# Designing a minibinder for an LprI family protein

A tyrosine sits in a short loop between helices of the target, a lysozyme inhibitor LprI family protein from an unclassified Solibacillus. The sequence used here may be just one domain of it.

Target sequence: MKKYKEIHFGLLVLMGILLAGCNTQQDVANEPNDIKQSVYKDDHVPAEELPNNDLEQNLKGIYSEKLSKAKQQAEALQAEDDTTVGLREMESDRLNIWDELLNEIYGDLKEILSEDDMDVLRTEQRDWINERDSQALAASLEYEGGTMEPLVYIAVLANVTEQRCYELVENYIK

Starting binder, 76 residues: MLSKKEINKELAKRYEPHFKKILKKHSDGDSGVDEIDDDELEILIFLAENGIMSESQQRFLEKYAAKKEKEKEKKK

This is the structural model for those sequences.
Amino acid sequence: MKKYKEIHFGLLVLMGILLAGCNTQQDVANEPNDIKQSVYKDDHVPAEELPNNDLEQNLKGIYSEKLSKAKQQAEALQAEDDTTVGLREMESDRLNIWDELLNEIYGDLKEILSEDDMDVLRTEQRDWINERDSQALAASLEYEGGTMEPLVYIAVLANVTEQRCYELVENYIK
Amino acid sequence: MLSKKEINKELAKRYEPHFKKILKKHSDGDSGVDEIDDDELEILIFLAENGIMSESQQRFLEKYAAKKEKEKEKKK
């Protein structure tokens, strides 16, 4: 863990002033409960394409456009003011954009994947949620006790969730 | 997956326009703003740690810290 010693001399004086910050260690429940899926054991089908392969091709184009639109929406966000509160609200909005798209992608995959492939995805998604939360926590703890801690936490959740949207489309939607 | 260093650098770049507004607000000598809010100062430290701060921004923070220390001396 790097200390602030490597910052220029003038900034070290500034850090001394800030060390009386508040400790706000909160674990926000950020698991997308909407991704929870039904058991599919009764409908086991060999790994063949669904009856409508044209739907899968059309879906790739649809989601390429939705990814682009979500990216544009996220990049267009502005904080209402130049405070940490304004930035946290902006990042919460960004997370919501990508979380809503992720849930939509996952829901569509539930309808088109075989039961075996969906079982794999469900396990991957549980593992991904844990990894996302761990990464956000680790990054935020470098700023423990300050207002940057919750901001970094939310921002990392948004970044990792965005990346997951691209990964699901790339890996599961042709 | 990005490292913590890469994540923080990306976030600092994303927040740089807001940080510049904070510095401009306090560096223009606006007589109504004597103190950097604790939230603002924490953001500026984040920026400095991730290499976004310019030489002029560092000088502003150094002057601010000296001013705050002098004000502490007067309140004895």

All structures and binding effects here are computed estimates, and only experiments could confirm them. Every mutation is made in the binder, on the best design so far, called the reference.

## 1. Glu62 to Tyr

Here is what Glu62 to Tyr does to this binder: it leaves predicted affinity about unchanged. With either side chain in the third helix, the binder has no reliable placement on the target, so there are no contacts to interpret. The starting design remains the reference.

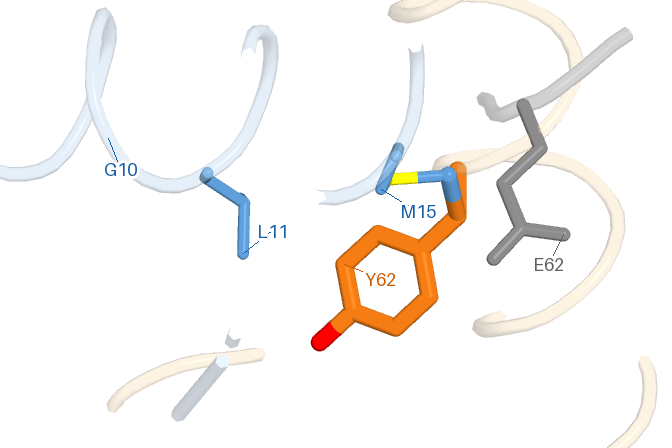
Glu62 to Tyr with target Gly10, Leu11 and Met15; close-ups show the old side chain in gray, the new one in orange and target residues in blue. Dashes in these pictures mark polar contacts in a single prediction; the text counts only contacts that most of the models share.

## 2. Lys4 to His and Asp39 to Gly

Against this target, Lys4 to His with Asp39 to Gly is predicted to be strongly favorable. The binder now has a defined position. His4, in the first helix, rests against target Ala139 and hydrogen-bonds to Glu142. Gly39, in the second helix, lightly brushes target Thr83, Thr84 and Thr147. Losing a charged side chain there may ease the approach, but the two mutations cannot be credited separately. Both enter the reference.

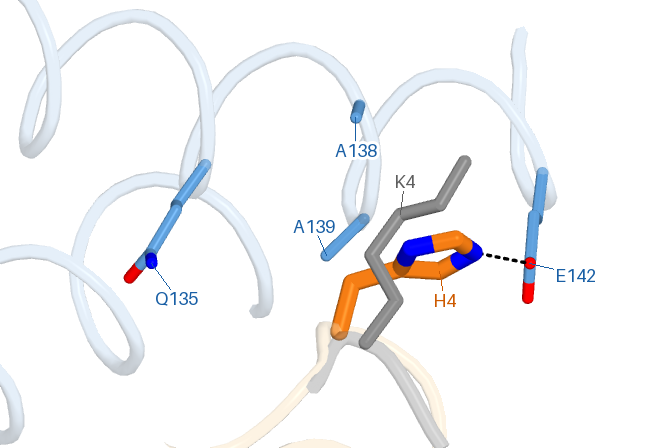
Lys4 to His with target Gln135, Ala138, Ala139 and Glu142.

## 3. His4 to Leu

The computed outcome of His4 to Leu is improved engagement of the target. Leucine gives up the hydrogen bond to target Glu142 and covers Ala138 as well as Ala139, small nonpolar residues that suit it. The binder also shifts, and Gly39 forms a backbone-to-backbone hydrogen bond with target Thr84, so the gain may arise partly away from the mutation. Leu4 is carried forward.

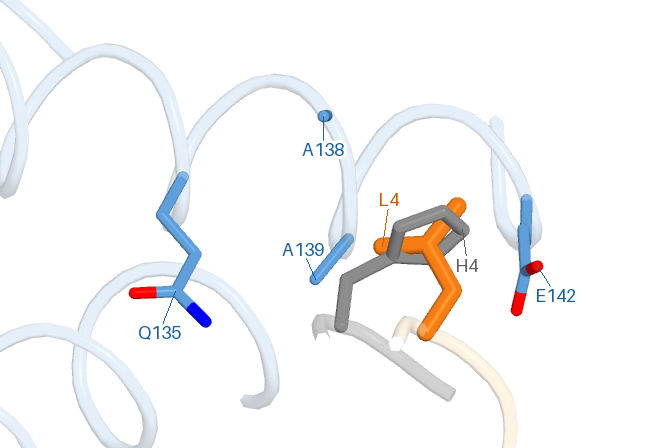
His4 to Leu with target Gln135, Ala138, Ala139 and Glu142.

## 4. Leu4 to Glu

The Leu4 to Glu variant is modelled to bind about as tightly as the reference. The binder moves, and contact with the two target alanines gives way to a negative charge near target Glu142. This looks costly, and the contacts do not explain why it is tolerated. Position 4 apparently need not be hydrophobic. Leu4 stays.

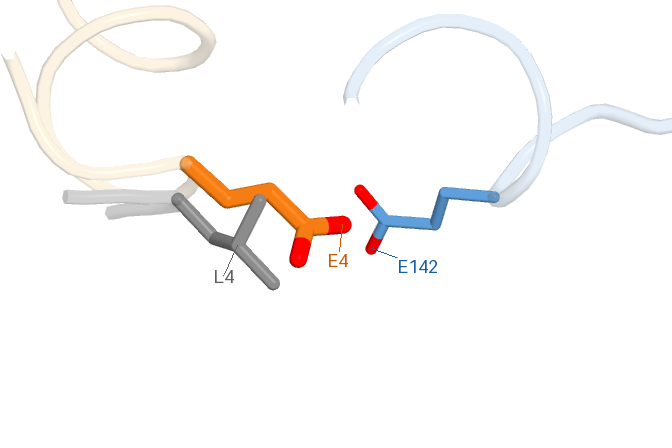
Leu4 to Glu with target Glu142, the old binder overlaid on the new pose.

## 5. Asn8 to Leu and Leu11 to Phe

Asn8 to Leu with Leu11 to Phe is expected to lower affinity sharply. In the reference's first helix, Asn8 hydrogen-bonds to target Glu142 and Tyr143 and leans on that tyrosine, while Leu11 fits against target Val152 and Ala155. The variant has no dependable docking position. Leucine cannot make asparagine's side-chain hydrogen bonds, and phenylalanine may crowd its patch; either could be responsible. Neither is kept.

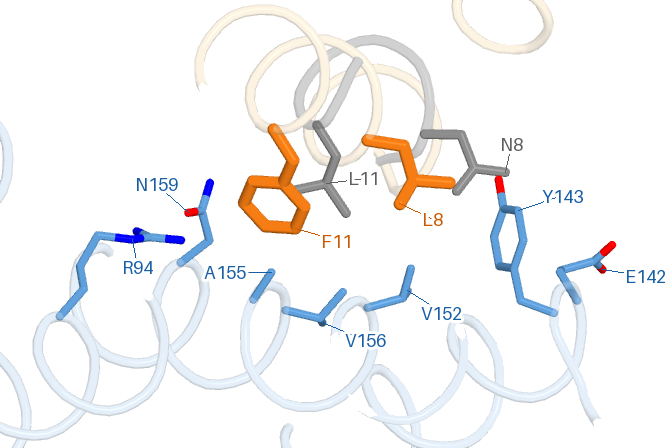
Asn8 to Leu and Leu11 to Phe with target Glu142, Tyr143, Val152, Ala155 and neighbors.

## 6. Phe46 to Trp

Here is what Phe46 to Trp does: it greatly lowers predicted affinity. Both rings reach from the second helix to target Tyr143 and Met148, and tryptophan adds a hydrogen bond to the tyrosine. However, binder Asn8 loses its packing against Tyr143 and its bond to Glu142. The larger ring may disturb this shared corner, at a cost that new salt bridges to target Glu91 and Asp82 do not repay. Phe46 stays.

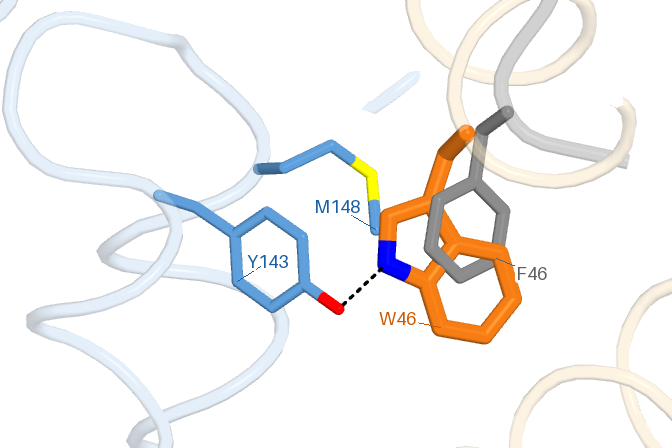
Phe46 to Trp with target Tyr143 and Met148, the old binder overlaid on the new pose.

## 7. Leu11 to Val and His18 to Tyr

Leu11 to Val with His18 to Tyr is computed to be strongly unfavorable. The shorter valine keeps target Ala155 but no longer reaches Val152. Farther along the first helix, His18 hydrogen-bonds to target Asp82 and touches Leu87; tyrosine keeps Leu87, meets Met90 and bonds to the Ala79 backbone instead. The binder shifts, and its Asn8 and Glu10 lose their hydrogen bonds to the target. The helix probably seats less well, through either mutation or both. The reference stands.

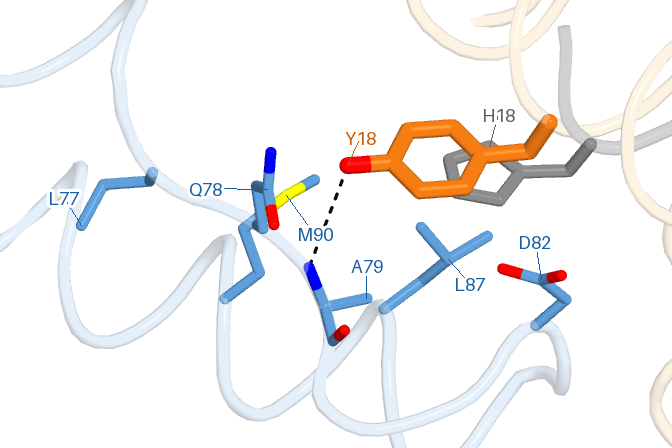
His18 to Tyr with target Ala79, Asp82, Leu87, Met90 and neighbors.

## 8. Arg14 to Glu and Glu40 to Leu

The predicted outcome of Arg14 to Glu with Glu40 to Leu is a large loss. Arg14, in the first helix, lies near the like charge of target Arg94, and Glu40, in the second, only grazes target Asp82 and Thr83. Reversing the charge at 14 might seem helpful, yet no trustworthy complex emerges. Repulsion from nearby target Glu91 is one possibility, though Leu40 may contribute. Both are dropped.

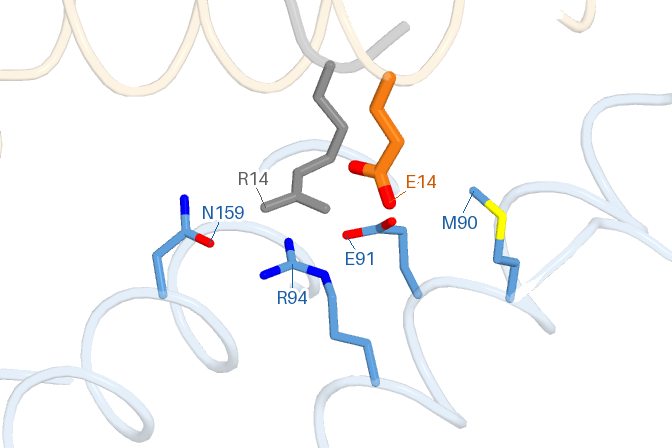
Arg14 to Glu with target Met90, Glu91, Arg94 and Asn159.

## 9. Leu4 to Gln and Glu40 to Met

The variant with Leu4 to Gln and Glu40 to Met is modelled to bind less tightly than the reference. Glutamine leaves target Ala138, keeps Ala139 and hydrogen-bonds to Glu142, much as His4 does in design 2. Methionine settles against target Asp82. The binder shifts, its His18 loses Asp82 and its Gly39 loses the backbone bond to Thr84, which may outweigh the new contacts. Neither mutation is kept.

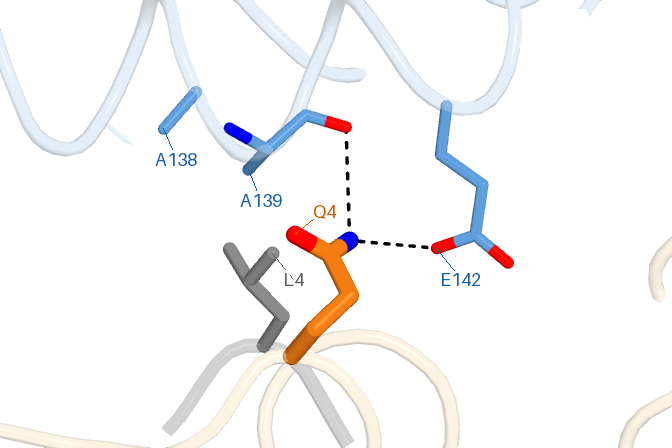
Leu4 to Gln with target Ala138, Ala139 and Glu142.

## 10. Asn8 to His

Asn8 to His is expected to raise affinity for the target. Histidine trades asparagine's hydrogen bonds for one to the backbone of target Ala139, and lies against Ala139, Glu142 and Tyr143. A flat, polar ring plausibly suits this spot because it can both cover surface and hydrogen-bond. Elsewhere, binder Arg14 forms a salt bridge with target Glu91, Asn50 bonds to Tyr143 and Asp37 meets Thr83, while Glu10 loses its bond to Asn159. His8 joins the reference.

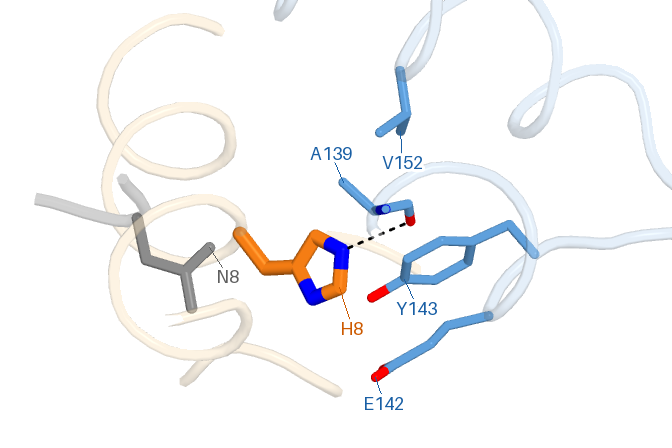
Asn8 to His with target Ala139, Glu142, Tyr143 and Val152.

## 11. His8 to Arg and Gly39 to Asp

Here is what His8 to Arg with Gly39 to Asp does: it lowers predicted affinity. Arginine forms a salt bridge with target Glu142 but abandons Ala139. Aspartate keeps the backbone bond to target Thr84 and adds a hydrogen bond to Thr147, so glycine is not essential for docking here. Meanwhile, binder Glu42 loses its packing against Thr147, and the salt bridge from binder Arg14 to Glu91 breaks. The new polar contacts seem not to compensate, and the reference is unchanged.

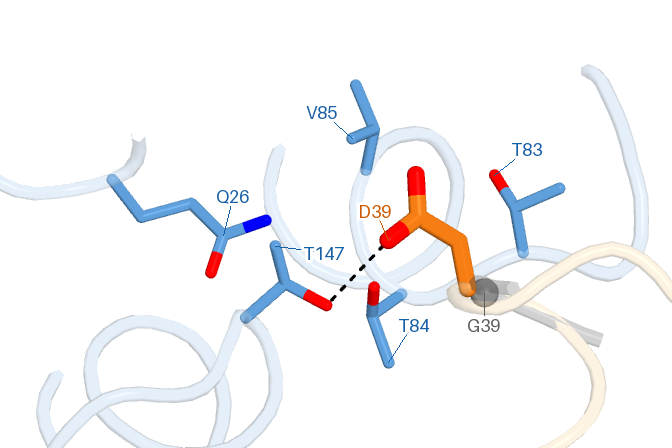
Gly39 to Asp with target Thr83, Thr84, Thr147 and neighbors.

## 12. Tyr15 to Leu

Tyr15 to Leu is predicted to be unfavorable for binding. From the first helix, tyrosine nestles among target Leu87, Met148 and Leu151 and hydrogen-bonds to Glu91. Leucine merely skims the three nonpolar residues and has no hydroxyl for the glutamate. The binder shifts, and its Glu42 and Ile43 lose some packing. This pocket appears to need reach and a polar tip, so Tyr15 stays.

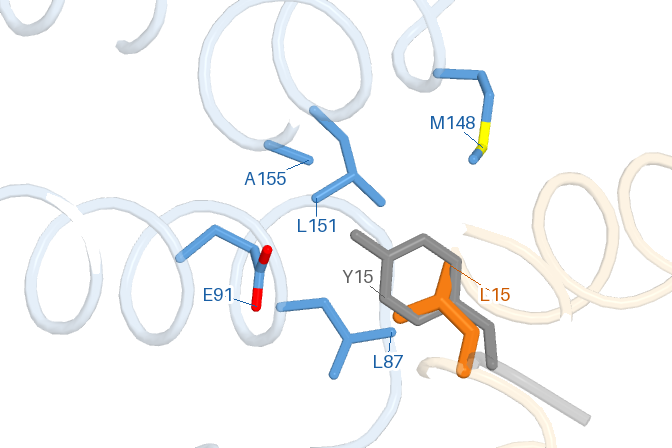
Tyr15 to Leu with target Leu87, Glu91, Met148, Leu151 and Ala155.

## 13. Leu41 to Phe and Lys68 to His

The computed outcome of Leu41 to Phe with Lys68 to His is little or no change. Position 41, in the second helix, has no persistent target contact with either side chain. Lys68, in the third, only brushes target Ile17, and histidine finds no lasting partner. The binder shifts, but both positions seem peripheral. Neither mutation is kept.

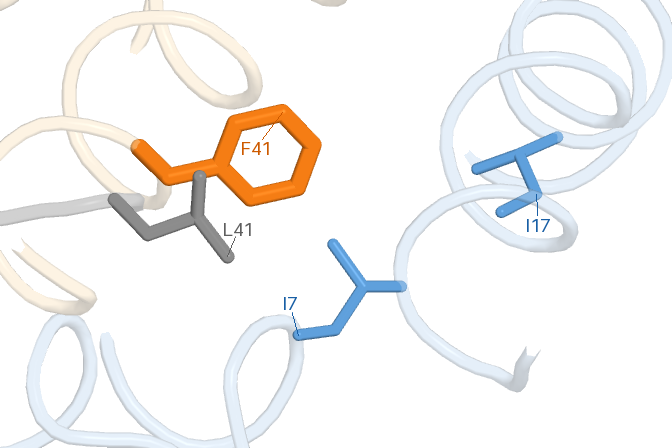
Leu41 to Phe with target Ile7 and Ile17.

## 14. His18 to Phe and Ile43 to Thr

The variant with His18 to Phe and Ile43 to Thr is modelled to bind far less tightly than the reference. Phenylalanine stays beside target Asp82 and Leu87 but cannot hydrogen-bond to the aspartate. In the second helix, Ile43 covers target Thr83, Thr84 and Leu87, whereas the smaller, polar threonine meets Met148 instead. The binder shifts, and its Tyr15, Ile22 and Asp37 lose contacts. Both mutations plausibly weaken the same region, and both are dropped.

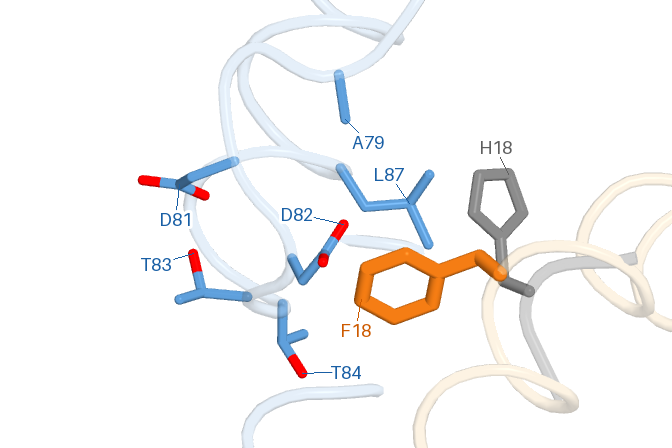
His18 to Phe with target Asp82, Thr83, Leu87 and neighbors.

## 15. Leu2 to Lys and Lys68 to Trp

Leu2 to Lys with Lys68 to Trp is expected to raise affinity. Position 2, in the binder's opening loop, grazes target Gln135 before and after. Trp68 gives up lysine's faint contact with target Ile17 and gains no stable replacement. The binder shifts, but the contacts do not explain the improvement. Both mutations are carried forward.

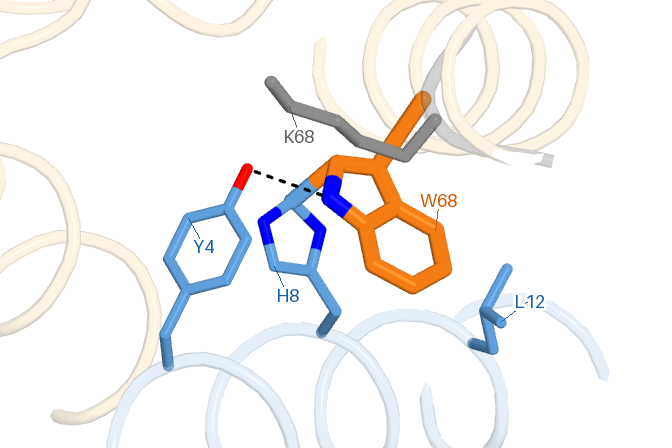
Lys68 to Trp with target Tyr4, His8 and Leu12, the old binder overlaid on the new pose.

## 16. Tyr15 to Leu

Here is what Tyr15 to Leu does to the updated reference: it lowers predicted affinity. As in design 12, the binder moves, the hydrogen bond to target Glu91 disappears, and contact with Leu87, Met148 and Leu151 becomes slight. The repeat supports a preference for tyrosine in this pocket, and Tyr15 stays.

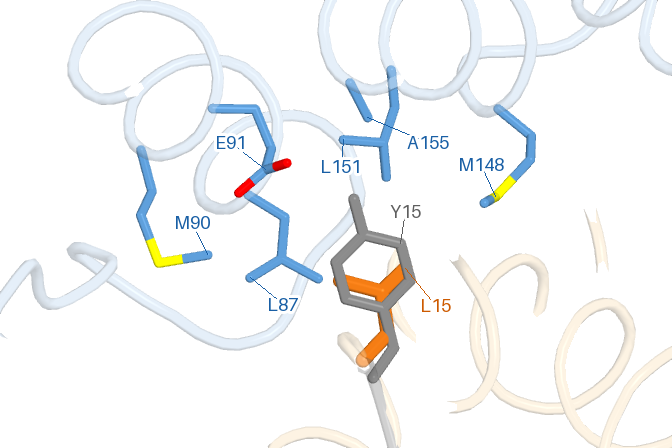
Tyr15 to Leu with target Leu87, Met90, Glu91, Met148, Leu151 and Ala155.

## The best design

Design 15 is the best overall, with a confidently modelled interface and far better predicted binding than the start. It carries Leu2 to Lys, Lys4 to Leu, Asn8 to His, Asp39 to Gly and Lys68 to Trp.

Final sequence: MKSLKEIHKELAKRYEPHFKKILKKHSDGDSGVDEIDDGELEILIFLAENGIMSESQQRFLEKYAAKWEKEKEKKK

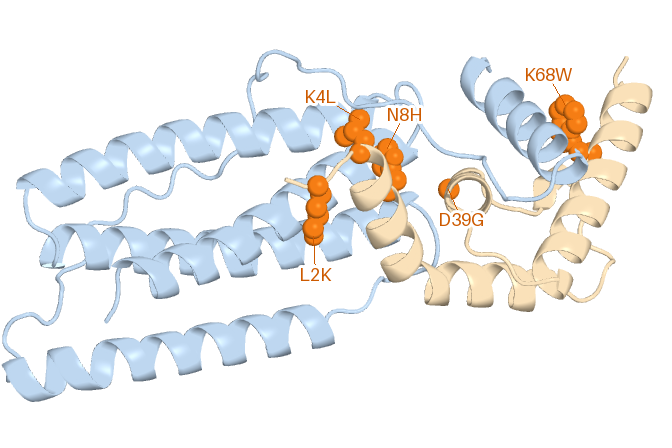
The final complex, with the target in pale blue, the binder in pale orange and side chains that differ from the start as orange spheres.

## What this target wants

The predictions favor a binder whose first two helices span the target from Asp82 to Tyr143. Single mutations give the clearest guidance: tyrosine at binder position 15 to fill the pocket and reach target Glu91, a polar histidine ring at 8 beside target Ala139 and Tyr143, and phenylalanine at 46 against target Tyr143 and Met148. At position 4, leucine beats histidine, but glutamate does about as well.

Paired mutations suggest, less firmly, keeping a medium aliphatic side chain at binder positions 11 and 43, histidine at 18 for target Asp82, and arginine at 14 for target Glu91. Binder Gly39 and Glu42 supply hydrogen bonds to the target backbone around Thr84 and Thr147, though neither is tested alone.

The predictions argue against shrinking position 15, enlarging position 46, or adding a contact at the expense of established ones. Several designs gain salt bridges or hydrogen bonds and still fare worse, apparently because the fit suffers elsewhere.